Designing a minibinder against a TIGR02646 family protein

The target is a TIGR02646 family protein from Fusobacterium.

Target sequence: MFKINKKEEPGFFKKFKTKKGLYNWRVYDYKIKRELKNYMLEYEQNYYCPYCELKINVEESQVEHIKPKEKFPELMHEYSNYLTGCKSPKTCGQFKANQWSEKFIDPTVEDPEEYFTYDIKTGKIIPKEKERLKVEKADYTIKVLNLNDKRLCEIRKTFIEQNLKNMECLDYIDKFPSLKEYLKENFN

Starting binder sequence: MDLKKANKVYNAMKDAMLKALKGKARKKVRDFFHITDFAQAVKYLREKKAKTMKDIKAVMLEFFANGMKKSQGLDLLKELKKAGFSKKKIKKLD

A model of the two together, with the target as the first chain:
Amino acid sequence: MFKINKKEEPGFFKKFKTKKGLYNWRVYDYKIKRELKNYMLEYEQNYYCPYCELKINVEESQVEHIKPKEKFPELMHEYSNYLTGCKSPKTCGQFKANQWSEKFIDPTVEDPEEYFTYDIKTGKIIPKEKERLKVEKADYTIKVLNLNDKRLCEIRKTFIEQNLKNMECLDYIDKFPSLKEYLKENFN
Amino acid sequence: MDLKKANKVYNAMKDAMLKALKGKARKKVRDFFHITDFAQAVKYLREKKAKTMKDIKAVMLEFFANGMKKSQGLDLLKELKKAGFSKKKIKKLD
């Protein structure tokens, strides 16, 4: 996971919200969802899913409500509660669904780099610190997002194995910005 | 080998394939690039001793075609021909 520095709510979304009948998320049309995703991907996320850190595009992504709209209906229209995430049913926002705890590490509020590190032999993401509260928050967030899904671990493990042999190629790779920086800091 | 120029070829071919192909073929190309990075392409280019820009483009296309067939069951060159791309046209991407 990587930190998202949220920009101010864009003017096109302020304008859209002057419309009547915005009672639920289902009435948001394809155009406004696409405009939101384009803005977040371009200016806030560099076309990565903030949770799994794989590259995404406007077509194969969704507006993720960080605090779930079913439990936090008052935040449904709040730009500050949005990110653009992947559509994987086994990980990230789709796996999290309506689950919530104050232990969730919100990447728009906290820096996930303070909480997570990697096991390079397995490709697992693991708690960085040993402090009990930090471990509990990291473990909850990994679990609720299923960030150690077997396929995702294999993709990270392959990335580690290939790039440790070719560290000069890391800056050309468009995957796992946090894992990339971890490798540069610990194996360069 | 000039990694910057090789990476430019890598990304130009990737972008052209993803733009030209539709449906299941595009999905398979995307899935290939989930498990394949520029580092793997560089390893292949070095093993084939690709030195000239002409060689880099030819060997890069071979890398993608072989890798996509092996990992995704996709006949890349057949799918590109169906989309209106010749092998020669793809080698000119830069």
């Amino acid at each position: 996971m990587f930190k998202i520095n949220k920009k101010e709510e864009p003017g096109f979304f302020k304008k859209f919200k002057t419309k009547k009948g915005l009672y639920n998320w289902r009435v948001y049309d394809y155009k406004i969802k696409r405009e939101l995703k384009n803005y977040m991907l371009e200016y806030e996320q560099n076309y990565y899913c903030p949770y799994c850190e794989l590259k995404i595009n406007v077509e194969e992504s969704q507006v993720e409500h960080i605090k779930p709209k079913e439990k936090f209906p008052e935040l449904m229209h709040e730009y500050s509660n949005y990110l653009t995430g992947c559509k994987s049913p086994k990980t990230c926002g789709q796996f999290k669904a309506n689950q919530w705890s104050e232990k969730f590490i919100d990447p728009t509020v906290e820096d996930p780099e303070e909480y997570f590190t990697y096991d390079i032999k397995t490709g697992k993401i693991i708690p960085k610190e040993k402090e009990r509260l930090k471990v509990e928050k990291a473990d909850y967030t990994i679990k609720v997002l299923n960030l150690n899904d077997k396929r995702l671990c294999e993709i990270r493990k392959t990335f580690i194995e290939q790039n440790l042999k070719n560290m000069e190629c890391l800056d050309y790779i468009d995957k796992f910005p946090s894992l990339k920086e971890y490798l540069k800091e610990n194996f360069n | 080998m000039d990694l910057k120029k090789a990476n430019k070829v890598y990304n130009a071919m990737k972008d052209a394939m993803l733009k030209a192909l539709k449906g299941k073929a595009r999905k398979k190309v995307r899935d290939f690039f989930h498990i394949t990075d520029f580092a793997q392409a560089v390893k292949y280019l070095r093993e084939k001793k690709a030195k000239t820009m002409k060689d880099i483009k030819a060997v890069m296309l071979e890398f993608f075609a072989n890798g996509m067939k092996k990992s995704q069951g996709l006949d890349l060159l057949k799918e590109l021909k169906k989309a209106g791309f010749s092998k020669k046209k793809i080698k000119k991407l830069d």

All structures and binding outcomes here are computed predictions, not laboratory measurements.

Step 1. Q: Do N7M, K14H and D37W together make the binder–target association less stable? A: Yes, it is predicted to be far less stable. In the starting binder, Asn7 rests on target Tyr172, Lys14 forms a salt bridge with target Asp174, and Asp37 lies against target Ile173 while pairing with target Lys175. The variant cannot be placed reliably, so its contacts are unknown. Losing both charge pairs is a plausible cause, but this step cannot separate the edits. The start remains the working design.

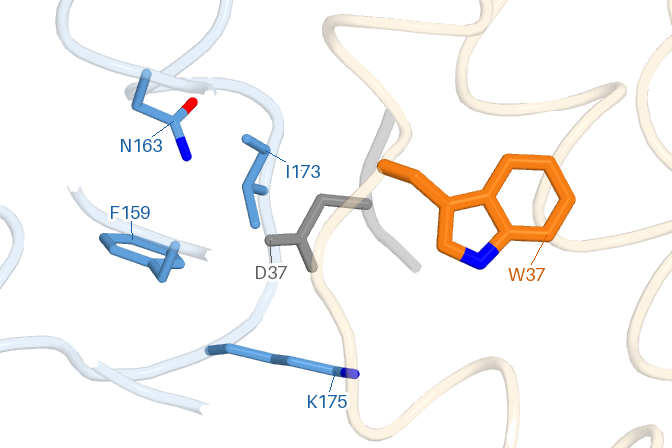
Binder edit D37W with target Phe159, Asn163, Ile173 and Lys175; close-ups show the old side chain in gray, the new one in orange and target residues in blue. Each close-up shows one of several predicted models, with close polar atoms joined by dashes; the text follows the consensus of the predictions, so the two can differ.

Step 2. Q: Does F38Y raise, lower or preserve binding? A: It preserves predicted binding. Either ring at binder position 38, in helix 3, sits against target Cys169 and Tyr172, so the added hydroxyl seems to contribute little. The working design keeps Phe38.

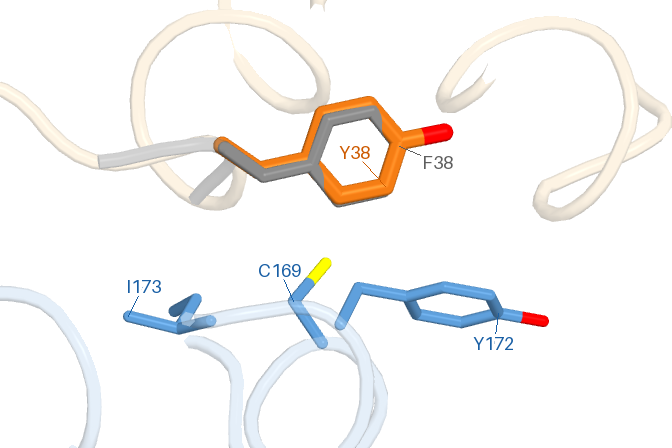
Binder edit F38Y with target Cys169, Tyr172 and Ile173.

Step 3. Q: Imagine the working design with only A39L changed. How would its affinity compare? A: Predicted affinity is much lower. Binder Ala39, in helix 3, touches target Cys169, whereas the leucine variant has no dependable bound arrangement. A branched side chain may be too bulky here. The edit is dropped.

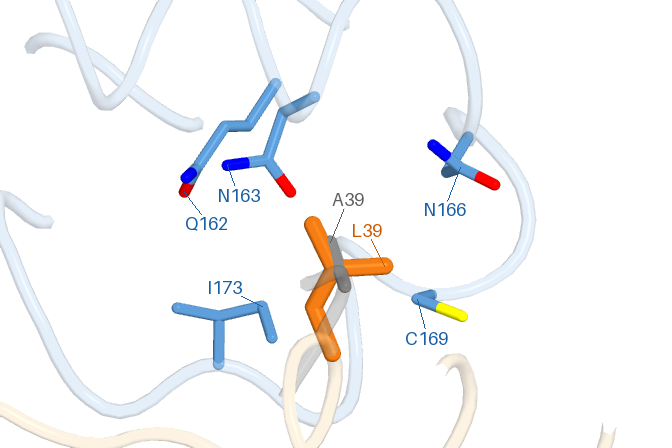
Binder edit A39L with target Gln162, Asn163, Asn166, Cys169 and Ile173.

Step 4. Q: Any binding benefit from F38M? A: Yes, a predicted benefit. Binder Met38 keeps the ring's contacts with target Cys169 and Tyr172. Elsewhere in the binder, Lys4 reaches target Tyr172, Arg26 pairs with target Glu60 and His34 meets target Ile155, while Ala39 leaves target Cys169. The flexible, still hydrophobic side chain may let the binder settle differently. F38M joins the working design.

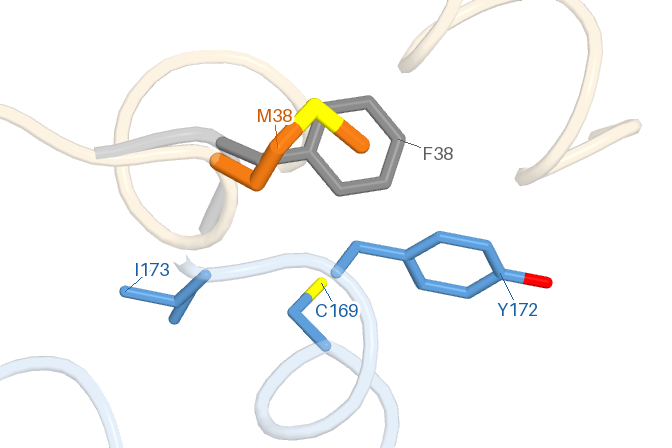
Binder edit F38M with target Cys169, Tyr172 and Ile173.

Step 5. Q: What is the verdict on A39K: a help, a hindrance or neither? A: A hindrance to predicted binding. Binder Ala39 now leans on target Gln162. Lysine keeps that contact, reaches target Cys169 and hydrogen-bonds to the backbone of target Asn166, but binder Leu3 loses target Glu168. As with leucine, extra bulk may disturb the fit, despite the added contacts. Ala39 stays.

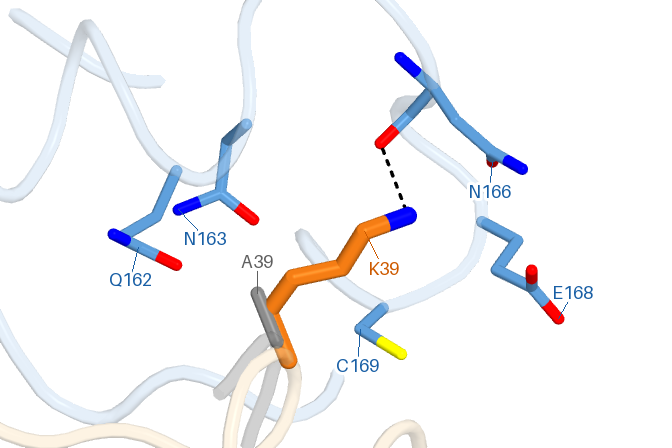
Binder edit A39K with target Gln162, Asn163, Asn166, Glu168 and Cys169.

Step 6. Q: Does binding rise after D31E, H34L and R46Y? A: No, predicted binding stays about flat. In binder helix 2, Glu31 retains the salt bridge to target Arg151. Leu34 loses target Leu54 but keeps target Ile155 and the backbone hydrogen bond to target Lys175. In binder helix 3, Tyr46 gives up the salt bridge to target Glu168. Binder Arg26 also leaves target Glu60, binder Ala39 trades target Gln162 for Cys169, and binder Lys43 nears the like-charged target Lys165. The contacts do not explain why this costs so little. None of the edits is kept.

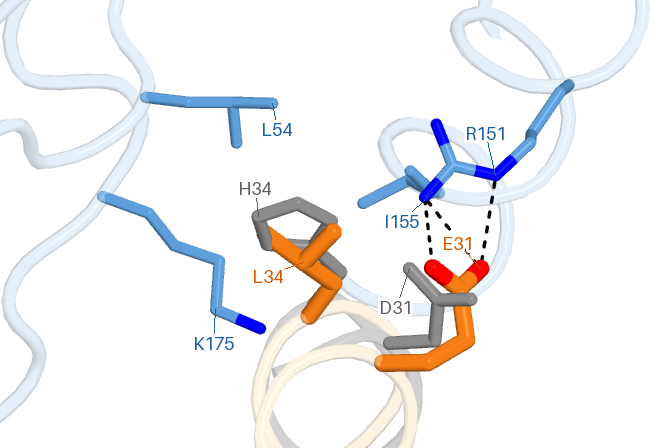
Binder edits H34L and D31E with target Leu54, Arg151, Ile155 and Lys175.

Step 7. Q: Do L3E, K14R and V42M make the association less stable? A: Yes, its computed stability drops sharply. Beforehand, binder Leu3 lies against target Glu168 and Tyr172, binder Lys14 pairs with target Asp174, and binder Val42 touches target Cys169. Afterward, the binder's placement is uncertain. Glutamate may be repelled by target Glu168, or methionine may crowd target Cys169, but neither edit is tested alone. All three are set aside.

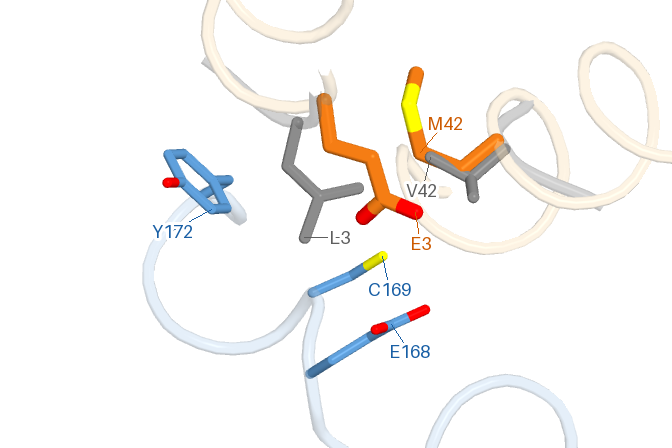
Binder edits L3E and V42M, overlaid on the earlier design's pose, with target Glu168, Cys169 and Tyr172.

Step 8. Q: Does H34Q raise, lower or preserve binding? A: It is expected to preserve it. Binder residue 34 exchanges packing against target Leu54 and Ile155 for a hydrogen bond to target Arg151, and binder Arg26 loses target Glu60. The backbone bond to target Lys175 survives with histidine, leucine or glutamine, which may explain this position's tolerance. His34 stays.

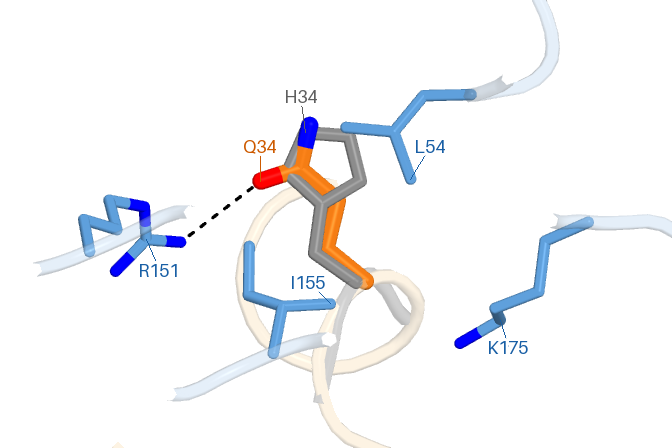
Binder edit H34Q with target Leu54, Arg151, Ile155 and Lys175.

Step 9. Q: Suppose a binder differs from the working design only by L3F, D31Q and Q40N. How would its affinity compare? A: Modelled affinity is far lower. Binder Leu3 contacts target Glu168 and Tyr172, binder Asp31 pairs with target Arg151, and binder Gln40 rests on target Gln162. The variant yields no trustworthy complex, so a bulkier ring, a lost charge or a shorter reach could each be responsible. The working design is unchanged.

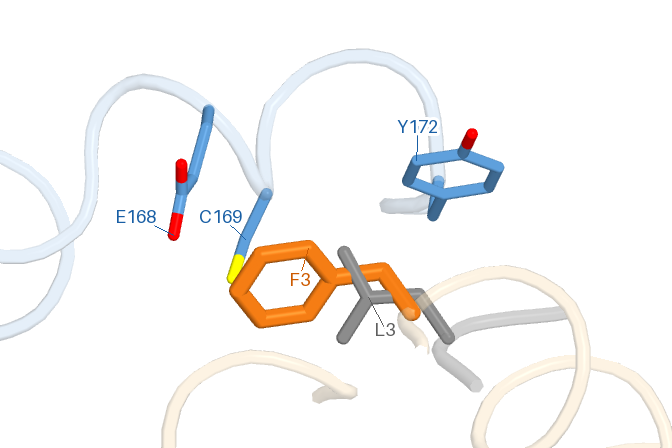
Binder edit L3F with target Glu168, Cys169 and Tyr172.

Step 10. Q: Any binding benefit from N7M alone? A: None; it is a predicted liability. Like asparagine, methionine at this helix 1 position meets target Tyr172, and it also reaches target Cys169. However, binder Leu3 and Lys4 both lose target Tyr172, suggesting that the longer side chain displaces its neighbors from the ring. Asn7 stays.

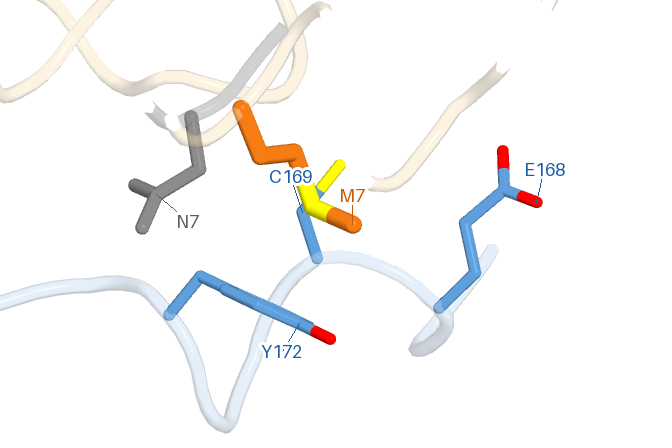
Binder edit N7M with target Glu168, Cys169 and Tyr172.

Step 11. Q: Is N7R a help, a hindrance or neither? A: A large hindrance to predicted binding. Binder Asn7 fits against target Tyr172, while the arginine variant cannot be positioned with confidence. Taken with methionine, this suggests that long side chains suit the spot poorly. The edit is discarded.

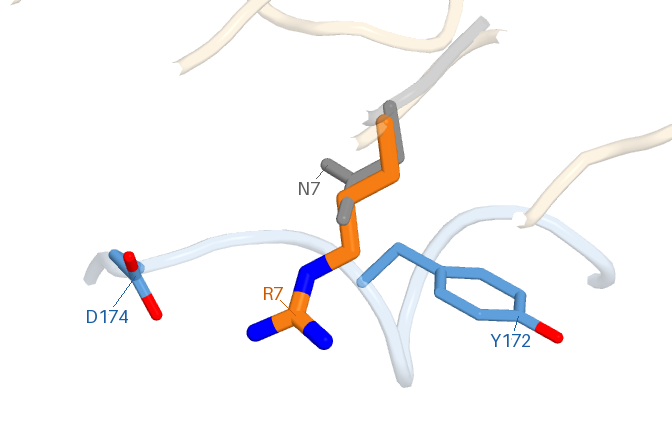
Binder edit N7R with target Tyr172 and Asp174.

Step 12. Q: Does binding rise after K14R, R30V and M38F? A: Yes, predicted binding rises. Binder Arg14 maintains the salt bridge to target Asp174, binder Val30 gives up the one to target Glu60, and binder Phe38 takes over methionine's contacts with target Cys169 and Tyr172. Binder Ala39 shifts from target Gln162 to Cys169, and binder Lys4 leaves target Tyr172. These contacts do not explain the gain, and no single edit can be credited, especially as M38F undoes the favorable step 4. All three enter the working design.

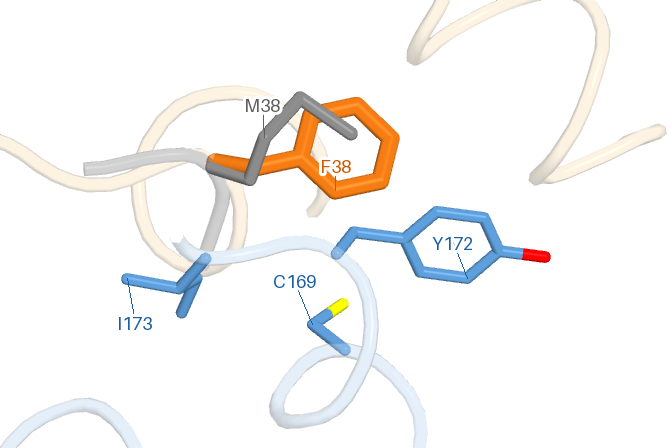
Binder edit M38F with target Cys169, Tyr172 and Ile173.

Step 13. Q: Does R26N make the association less stable? A: No, it is predicted to become more stable. Binder Arg26, in helix 2, pairs with target Glu60, whereas Asn26 has no lasting target contact. Further along that helix, binder Ile35 now nestles against target Glu154, Ile155 and Thr158. Releasing the salt bridge may let the isoleucine bury its nonpolar surface on this target helix. R26N is carried forward.

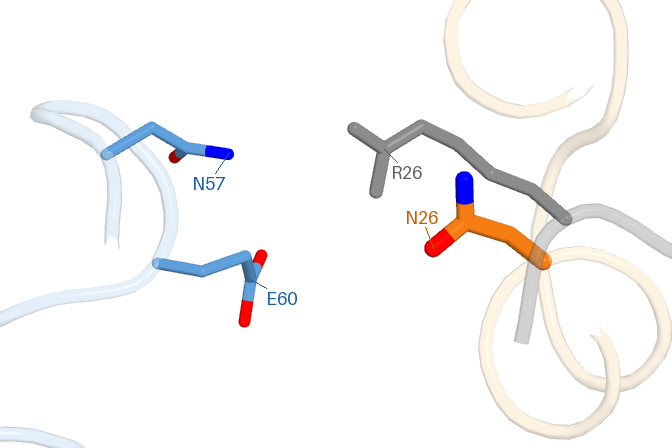
Binder edit R26N with target Asn57 and Glu60.

Step 14. Q: Does R46K raise, lower or preserve binding? A: It preserves computed binding. Arginine and lysine at binder position 46 both offer a positive charge and form a salt bridge with target Glu168. The working design keeps Arg46.

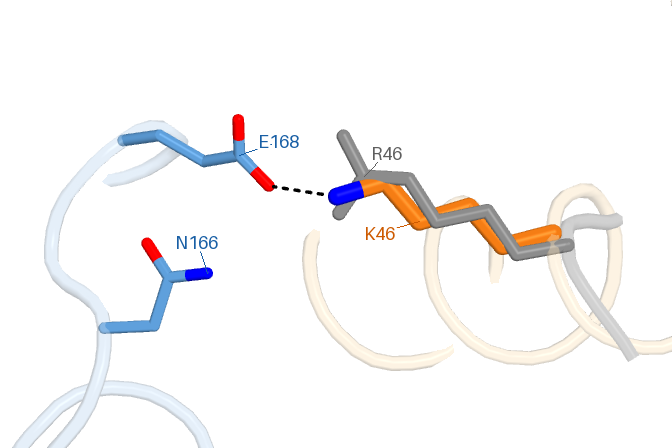
Binder edit R46K with target Asn166 and Glu168.

Step 15. Q: Imagine adding only Q72W to the working design. How would its affinity compare? A: Predicted affinity is roughly unchanged. Binder Gln72, in helix 4, makes no consistent contact, and tryptophan only grazes target Arg151, probably burying too little surface to matter. The edit is not kept.

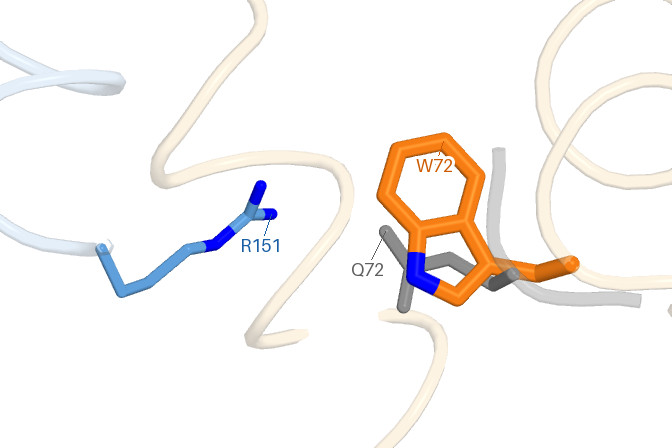
Binder edit Q72W with target Arg151.

The best design overall comes from step 13. It differs from the start by K14R, R26N and R30V and is predicted to bind far better, with a confidently modelled interface.

Final binder sequence: MDLKKANKVYNAMRDAMLKALKGKANKKVVDFFHITDFAQAVKYLREKKAKTMKDIKAVMLEFFANGMKKSQGLDLLKELKKAGFSKKKIKKLD

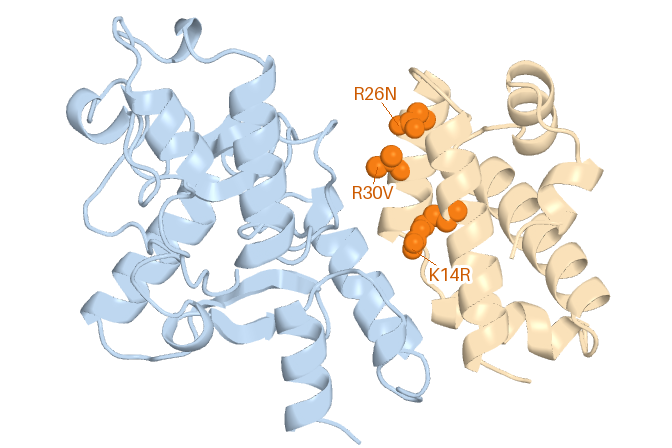
The whole final complex, with the target in pale blue, the binder in pale orange and side chains that differ from the start as orange spheres.

The predictions favor a close fit around target Glu168, Cys169 and Tyr172, supplied by binder Leu3, Asn7, Phe38, Ala39 and Val42. Position 38 suits a sizable hydrophobic side chain: tyrosine matches phenylalanine, and methionine beats it in the starting design, although the best design has phenylalanine. Position 7 favors compact asparagine over methionine or arginine, and position 39 favors small alanine over leucine or lysine.

Around this patch, the favored binder sets positive side chains at 14 and 46 against target Asp174 and Glu168, though the latter pairing appears dispensable. Its Asp37 hydrogen-bonds to target Asn163, its Gln40 meets target Gln162, and its residues 33, 34 and 36 make backbone hydrogen bonds to target Lys175. The predictions also prefer hydrophobic binder Ile35 against the target helix to a salt bridge between binder position 26 and target Glu60.

The clearest thing to avoid is added bulk at binder positions 7 and 39. Edits at binder positions 3, 37, 40 and 42, or removal of the negative charge at 31, also call for caution, although their large predicted losses occur only in combination with other edits.